# Refining a minibinder against a Virgibacillus integrase

The starting design is a 72-residue helical minibinder that lies across the strands of an integrase from Virgibacillus. The target sequence may represent a single domain of that protein.

Target: MYIEKTKSKGVYYLYLRKYDGRIRYGTKKRTLYAFGRLEKARNNLIEWKNDISKLPEDLKKHGCTRDDLEKWISQTHSKPAGFQNNPLVHM

Starting design: GISVEELANMDTTELEELRRRDPRAFRRASRRYLREALAARRRDPEYFKHVKEYLGAGGFDVEAELAEILAQ

Here is the predicted structure of the unmutated complex.
Amino acid sequence: MYIEKTKSKGVYYLYLRKYDGRIRYGTKKRTLYAFGRLEKARNNLIEWKNDISKLPEDLKKHGCTRDDLEKWISQTHSKPAGFQNNPLVHM
Amino acid sequence: GISVEELANMDTTELEELRRRDPRAFRRASRRYLREALAARRRDPEYFKHVKEYLGAGGFDVEAELAEILAQ
């Protein structure tokens, strides 16, 4: 499971997605959680990393750990520009 | 009521809380969002796919609702 930034009508949103390897050709992505707008998402990730008891049940059920939160926060802070281009997976 | 823009700005936790607290408003707004994405599917199929996944994450039964819309 991985985070992905998408743009919808000029606004960036952050999603938790899962690769569905069920299909022989073509990659199917599944949205497990929608964090909302990027700024809101980053603030929430930091809050949950600092206080794991506040982690939403919807994320706990996917096995989200503090290490995942830390990695995801880092990904939202690293720059930039090429913010996570998955070559075959669209955003 | 809840606008499509308000719905689209919610996270999954907020979507599920809305669905629990006011299931009719949740369904109404989600159905409106889905119809908007359906109308755009030729021009922007990636947007349509995205909206389906977004609403599904919040607990909207996308396949059942599409079946109803297309049966009309």

All structures and binding effects described here are computed, and none has been measured.

At the start of binder helix 2, T12 hydrogen-bonds to the backbone of target A34, T13 hydrogen-bonds to target Y33, and E14 forms a salt bridge with target K40. From helix 3, binder E36 pairs with target K9. Helix 4 sets binder H50, E53 and Y54 against target Y15, R17, T31 and A34. Each step mutates the best design so far, called the template.

## Helices 1, 2 and 4 against the target strands

Step 1 combines L7I, E14D, H50E and Y54Q. Binder L7 has no lasting contact, E14 pairs with target K40, H50 hydrogen-bonds to target Y15 and R17, and Y54 rests on target Y15 and A34. With these mutations, the predicted association deteriorates sharply. The variant has no reliable placement, so the blame cannot be divided, and the template stays.

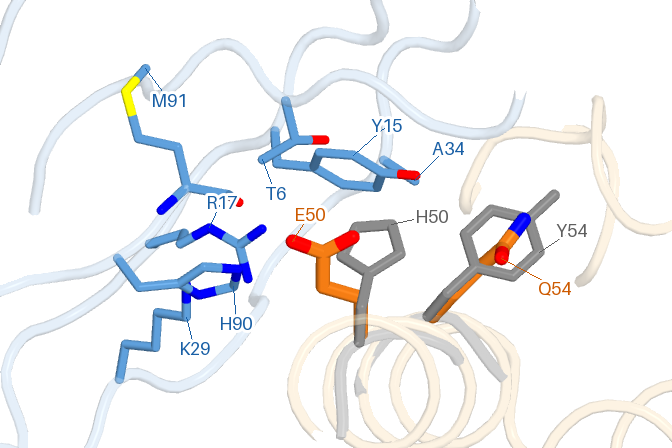
H50E and Y54Q overlaid on the template's pose near target Y15, R17 and A34, with old side chains gray, new ones orange and target residues blue. In every panel, a dashed line is a polar contact in that particular model; the description keeps to bonds found in a majority of the models.

Step 2 makes N9G and Y54F. Binder N9 only grazes target Y13, G36, R37 and K40, while Y54 lies against target Y15 and A34. The predicted effect is that binding gets stronger, and both mutations enter the template. G9 gains a backbone hydrogen bond to target K40, and F54 meets its partners more lightly. Glycine may let the backbone approach more closely, although neither mutation is tested alone.

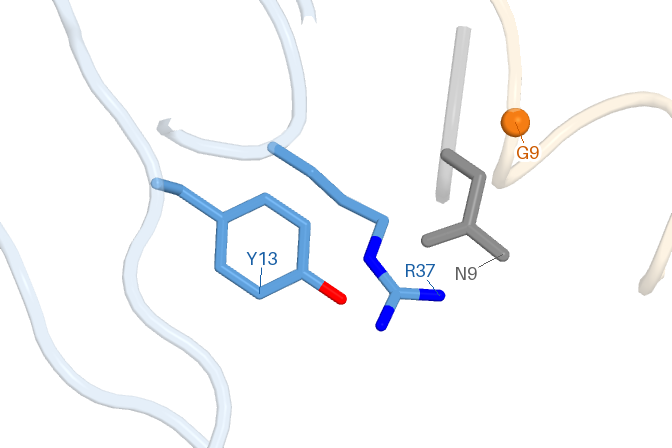
N9G beside target Y13 and R37.

Step 3 makes D44N and A57R, where binder D44 brushes target K9 and A57 brushes target T31 and A34. The computed verdict on binding is much worse, and both are discarded. No dependable pose emerges. A long arginine might crowd the target strand, but its effect is not isolated.

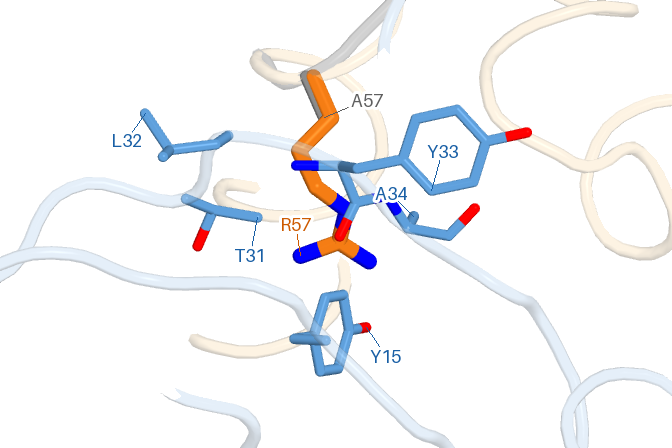
A57R overlaid on the template's pose near target Y15, T31 and A34.

Step 4, T13S, removes a methyl group from a binder residue that now hydrogen-bonds to target Y33 and D58. Following T13S, the target is expected to be bound less well than by the template, so threonine stays. Serine keeps the bond to Y33 but loses the one to D58, which binder T12 now leans against. The methyl group may help orient the hydroxyl.

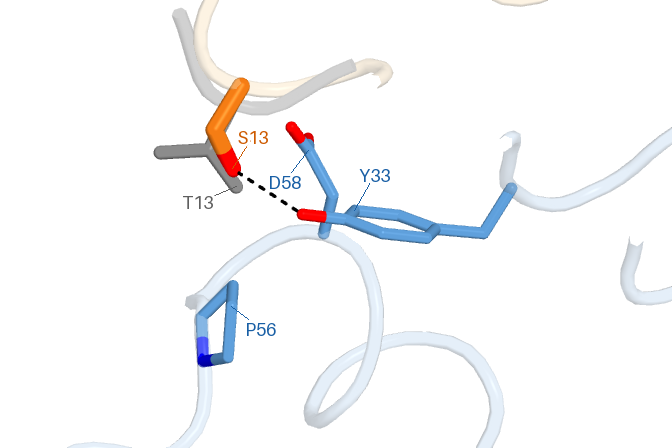
T13S beside target Y33, P56 and D58.

Step 5, E16A, removes a negative charge lying close to the similarly charged target D58. If E16A goes ahead, the template is predicted to be matched as a binder, and it is left unchanged. Alanine makes no persistent contact. Any repulsion is perhaps small, since a flexible glutamate can turn toward water.

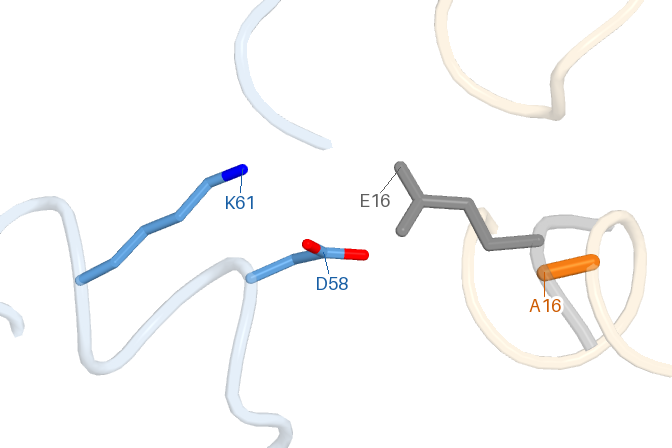
E16A beside target D58 and K61.

Step 6 makes H50D. In the template, binder H50 rests on target S8 and Y13 and hydrogen-bonds to target Y15. With H50D, the modelled association improves, and the mutation is kept. Aspartate forms a salt bridge with target R17, while binder E53 gives up its own bridge to R17 and hydrogen-bonds to the backbone of target T31. A short acid appears to suit the arginine, freeing E53 to bond elsewhere.

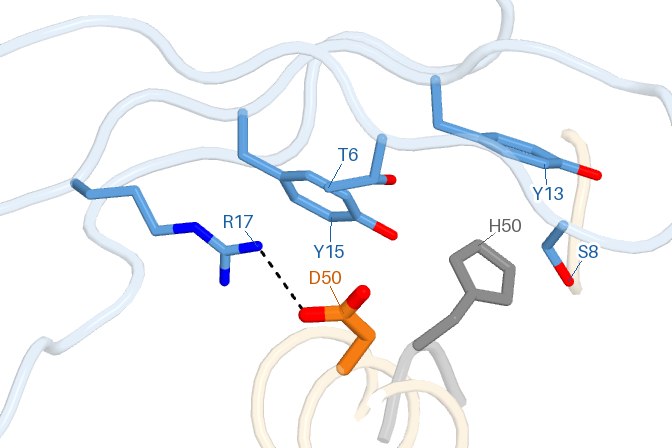
H50D among target S8, Y13, Y15 and R17.

## The loop before helix 2 and its surroundings

Step 7 makes D11S in the binder loop, where aspartate lies against target Y33 and F35 and pairs with target K40. The predicted effect is stronger binding, and S11 joins the template. Serine keeps both aromatic contacts but has no salt bridge. Binder A8 now settles on target Y13, and G9 forms a backbone-to-backbone hydrogen bond with target R37, although binder Y47 and F54 lose their packing against target S8 and Y15, respectively. A smaller, neutral residue may let helix 1 seat more closely.

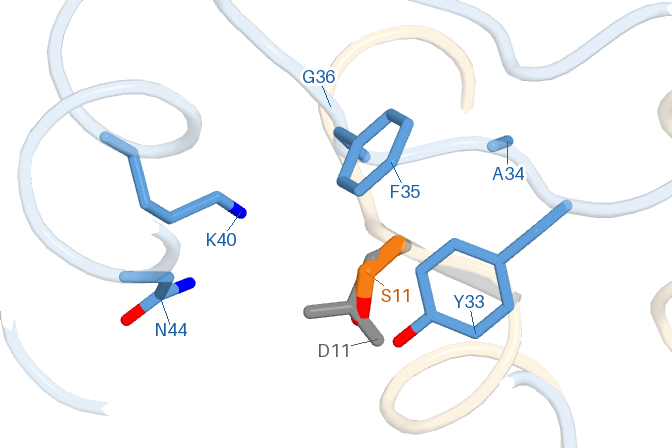
D11S beside target Y33, F35 and K40.

Step 8 combines A8W, S11L, E16S and E36Q. Binder A8 contacts target Y13, S11 contacts target Y33 and F35, E16 lies near target D58, and E36 pairs with target K9. The verdict on predicted binding is far worse, so none is retained. The binder finds no settled position. Added bulk at positions 8 and 11 is a plausible cause, as is removal of the charge at 36.

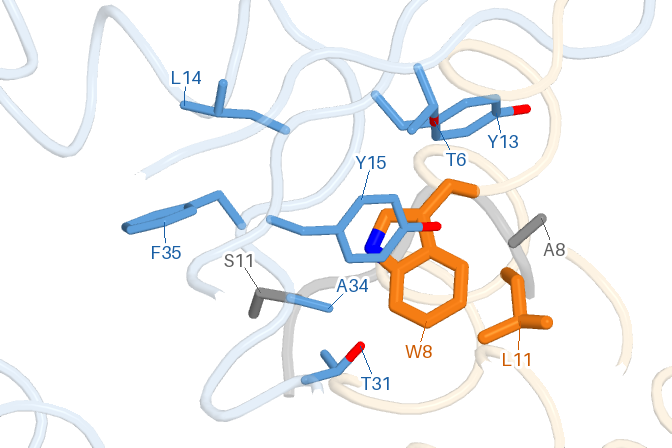
A8W and S11L overlaid on the template's pose near target Y13, A34 and F35.

Step 9 makes M10A and F54W. Binder M10 skims target A34, G36 and K40, and F54 sits against A34. Following these mutations, the target is expected to be bound far less well, and the template stands. A10 and W54 make only glancing contacts. Binder A8 leaves target Y13, G9 loses its bond to target R37, and S11 leaves target Y33, though Y47 gains contact with target K9. Either the smaller loop residue or the larger ring could have shifted the binder.

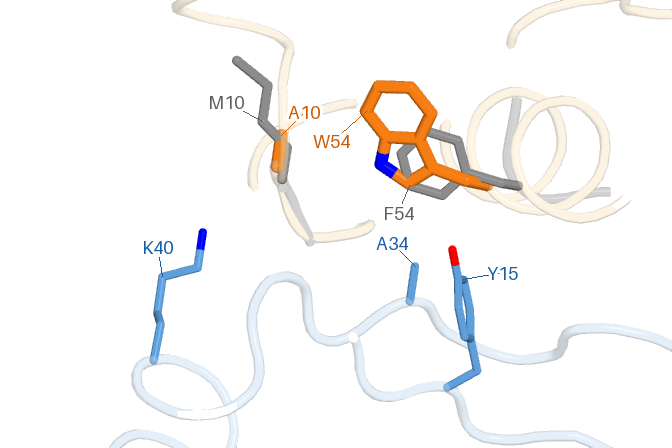
M10A and F54W beside target Y15, A34 and K40.

Step 10 combines E5D, G9T, S11D and F54I. Binder E5 grazes target R37, G9 bonds through its backbone to target R37 and K40, S11 meets target Y33 and F35, and F54 meets target A34. If these go ahead, the template is predicted to be much the better binder, so it stays. No trustworthy pose results. The set reverses the favorable D11S and puts a branched side chain at position 9, and both changes may contribute.

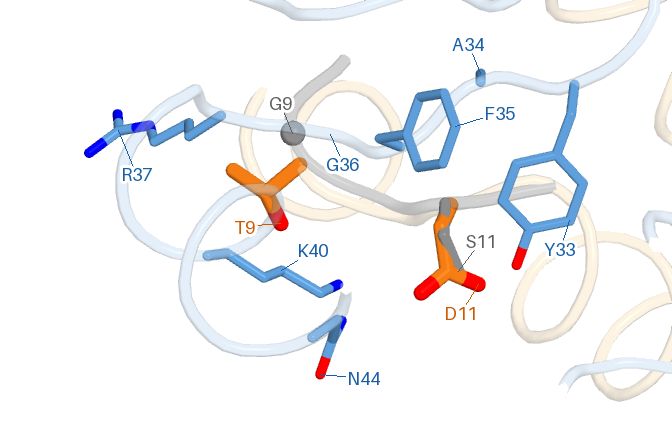
S11D and G9T near target Y33, F35, R37 and K40.

Step 11 makes S11V alone, at the serine lying against target Y33 and F35. With S11V, the computed association deteriorates greatly, and serine is retained. The variant cannot be placed reliably. Although aromatic neighbors might seem to invite a hydrophobic residue, branched valine may fit this loop poorly. A need for a small polar residue would also fit the aspartate and leucine variants.

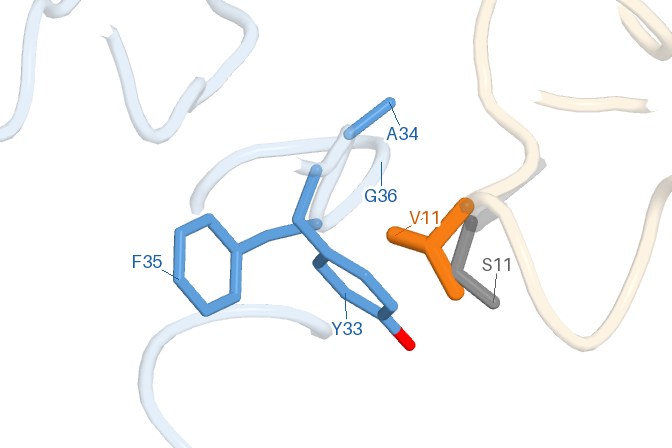
S11V overlaid on the template's pose near target Y33, A34 and F35.

## Helix 2 and the flanking contacts

Step 12, E14A, replaces the binder glutamate that pairs with target K40. The predicted effect is that binding gets much weaker, so E14 stays. Alanine holds no steady contact, and binder G9 also loses its hydrogen bonds to target R37 and K40. The salt bridge therefore seems to support the neighboring backbone contacts. Compare E16A, where the same substitution at an unpaired acid makes little difference.

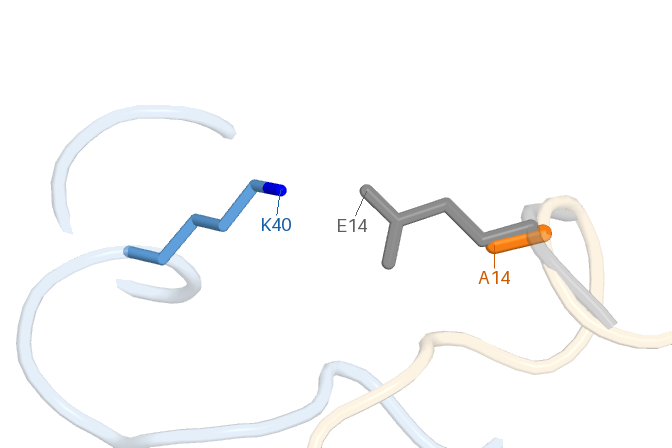
E14A beside target K40.

Step 13 makes T12Y. Binder T12 rests on target Y33 and hydrogen-bonds to the backbone of target A34 through both its backbone and its side chain. The computed verdict on binding is far worse, and the mutation is dropped. No well-defined complex emerges. Threonine holds its hydroxyl close to the main chain, a geometry that the much longer tyrosine probably cannot reproduce.

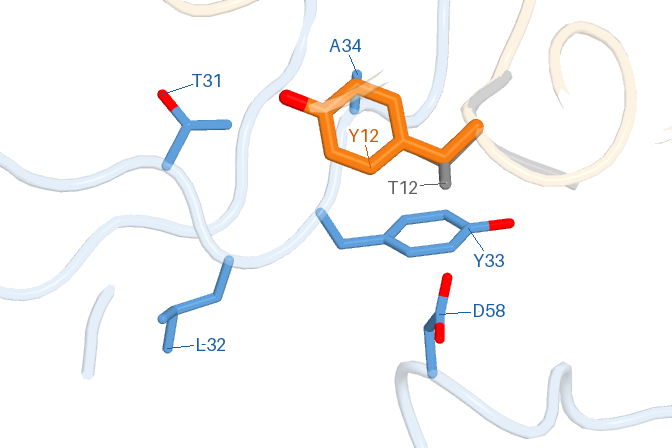
T12Y near target Y33, A34 and D58.

Step 14 combines E5W, G9H, E46D and D50E. Binder E5 and E46 lightly touch target R37 and K29, respectively, G9 bonds to target R37 and K40, and D50 pairs with target R17. Following these mutations, the target is predicted to be bound far more weakly than by the template, which is kept. The pose is uncertain. Histidine may obstruct the close approach at position 9, but the other mutations could also be responsible.

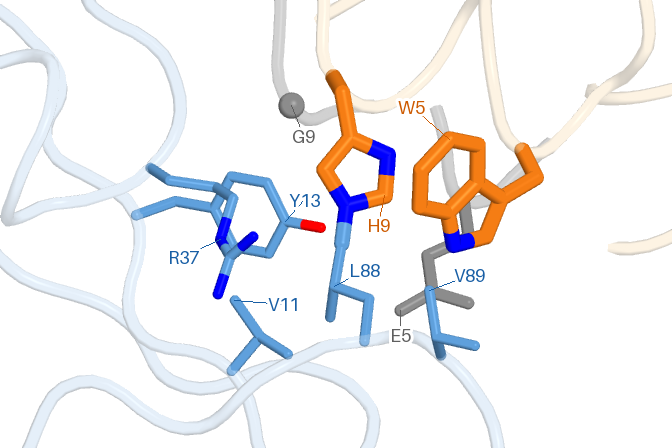
G9H and E5W near target Y13 and R37.

Step 15 alters helix 2 with T12A, T13D, E14D and E16R. Binder T12 bonds to target A34, T13 bonds to target Y33, E14 pairs with target K40, and E16 lies near target D58. If these go ahead, the template is expected to remain the better binder by a wide margin, so none is adopted. No reliable arrangement is found. Losing both threonine hydroxyls and shortening the acid at 14 could each matter.

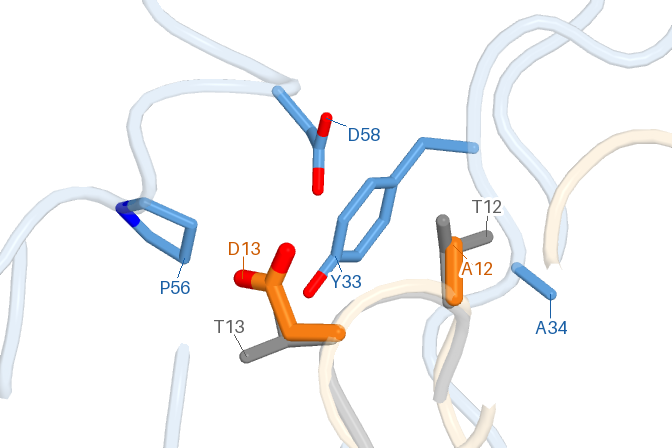
T12A and T13D overlaid on the template's pose near target Y33, A34 and D58.

## The periphery and the strand around target T31

Step 16 combines G1S, E6D, M10W and Q72S. Binder M10 brushes target A34, G36 and K40, and the other three have no lasting target contact. With these mutations, the predicted association improves, and all four enter the template. W10 touches the same residues just as lightly, and the others still make no steady contact. Binder S11 loses its packing with target Y33, while binder K49 no longer sits near the like charge of target R30. These contacts do not clearly explain the gain, and no single mutation can be credited.

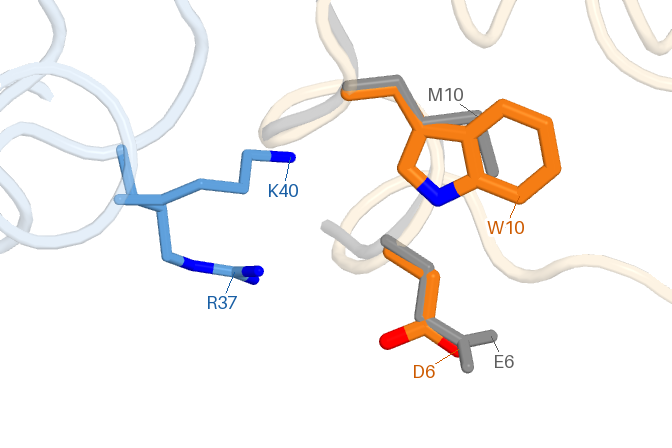
M10W and E6D with target R37 and K40.

Step 17 makes E53A. Binder E53 now lies along target R30, forms a salt bridge with it, and hydrogen-bonds to the backbone of target T31. The expected effect is weaker binding, so glutamate stays. Alanine only grazes target R17 and T31, presumably lacking both the reach and the charge for the former contacts.

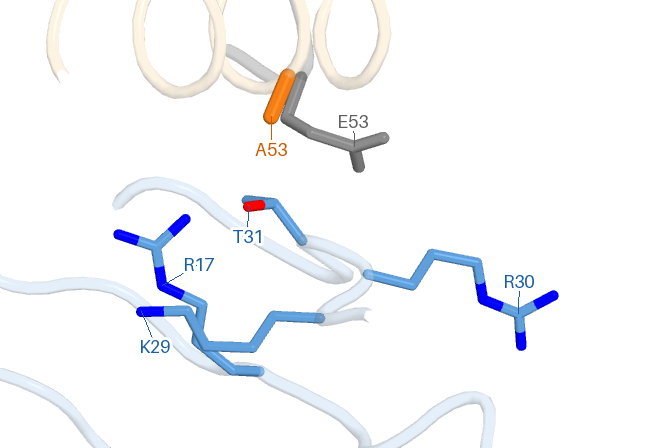
E53A among target R17, K29, R30 and T31.

Step 18 combines E5D, T12E, T13E and E53M. Binder E5 has a backbone hydrogen bond to target R37, T12 and T13 together engage target Y33 and A34, and E53 holds target R30 and T31. The verdict on modelled binding is much worse, and the template is unchanged. The variant has no dependable pose. New acids near target D58 may be repelled, and methionine cannot replace the salt bridge.

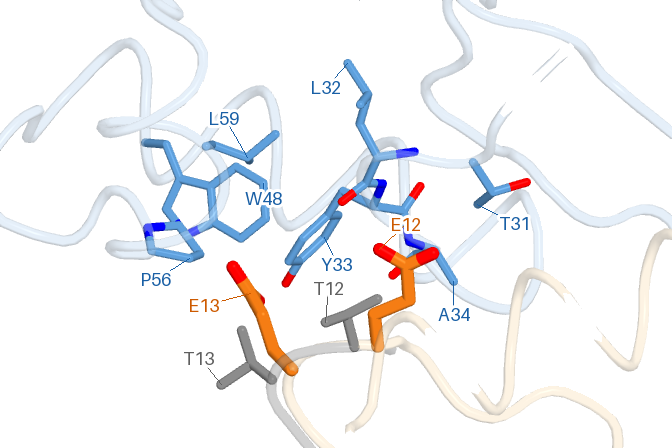
T12E and T13E overlaid on the template's pose near target Y33, A34 and P56.

## The whole interface

The best design overall comes from step 16. It carries G1S, E6D, N9G, M10W, D11S, H50D, Y54F and Q72S, has a well-defined modelled interface, and is predicted to bind far better than the starting design.

Final design: SISVEDLAGWSTTELEELRRRDPRAFRRASRRYLREALAARRRDPEYFKDVKEFLGAGGFDVEAELAEILAS

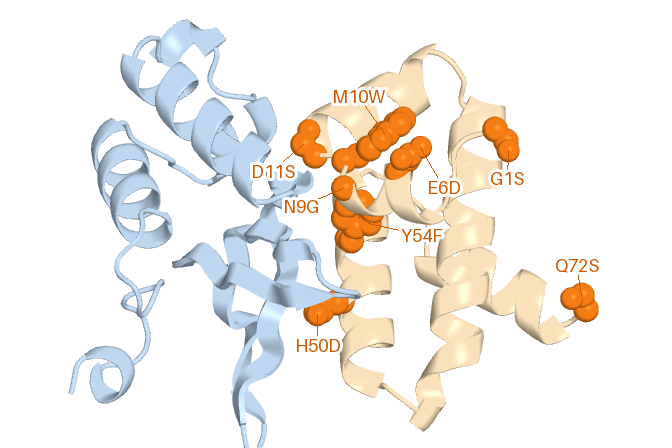
The final complex, with the target pale blue, the binder pale orange and side chains that differ from the start as orange spheres.

The predictions favor a binder that fits closely along the target from Y33 to K40. Threonine at binder position 12 bonds to the backbone of target A34, threonine at 13 bonds to target Y33, and glutamate at 14 pairs with target K40. Serine at 11 is preferred to aspartate or valine. Single mutations support each of these choices. Alanine at 8, glycine at 9 and tryptophan at 10 also belong to the favored arrangement, though they are tested only alongside other changes.

On helix 4, the predictions favor acids facing the target's arginines: aspartate at 50 for target R17 and glutamate at 53 for target R30. Binder F54 against target A34 and E36 opposite target K9 extend the interface, again without isolated tests.

The changes to avoid are larger side chains at binder positions 11 and 12, trimming threonine 13 to serine, and removing the acids at 14 or 53. Added bulk at 8, 9 or 54 is suspect but less certain, and removing the charge at 16 brings no predicted benefit.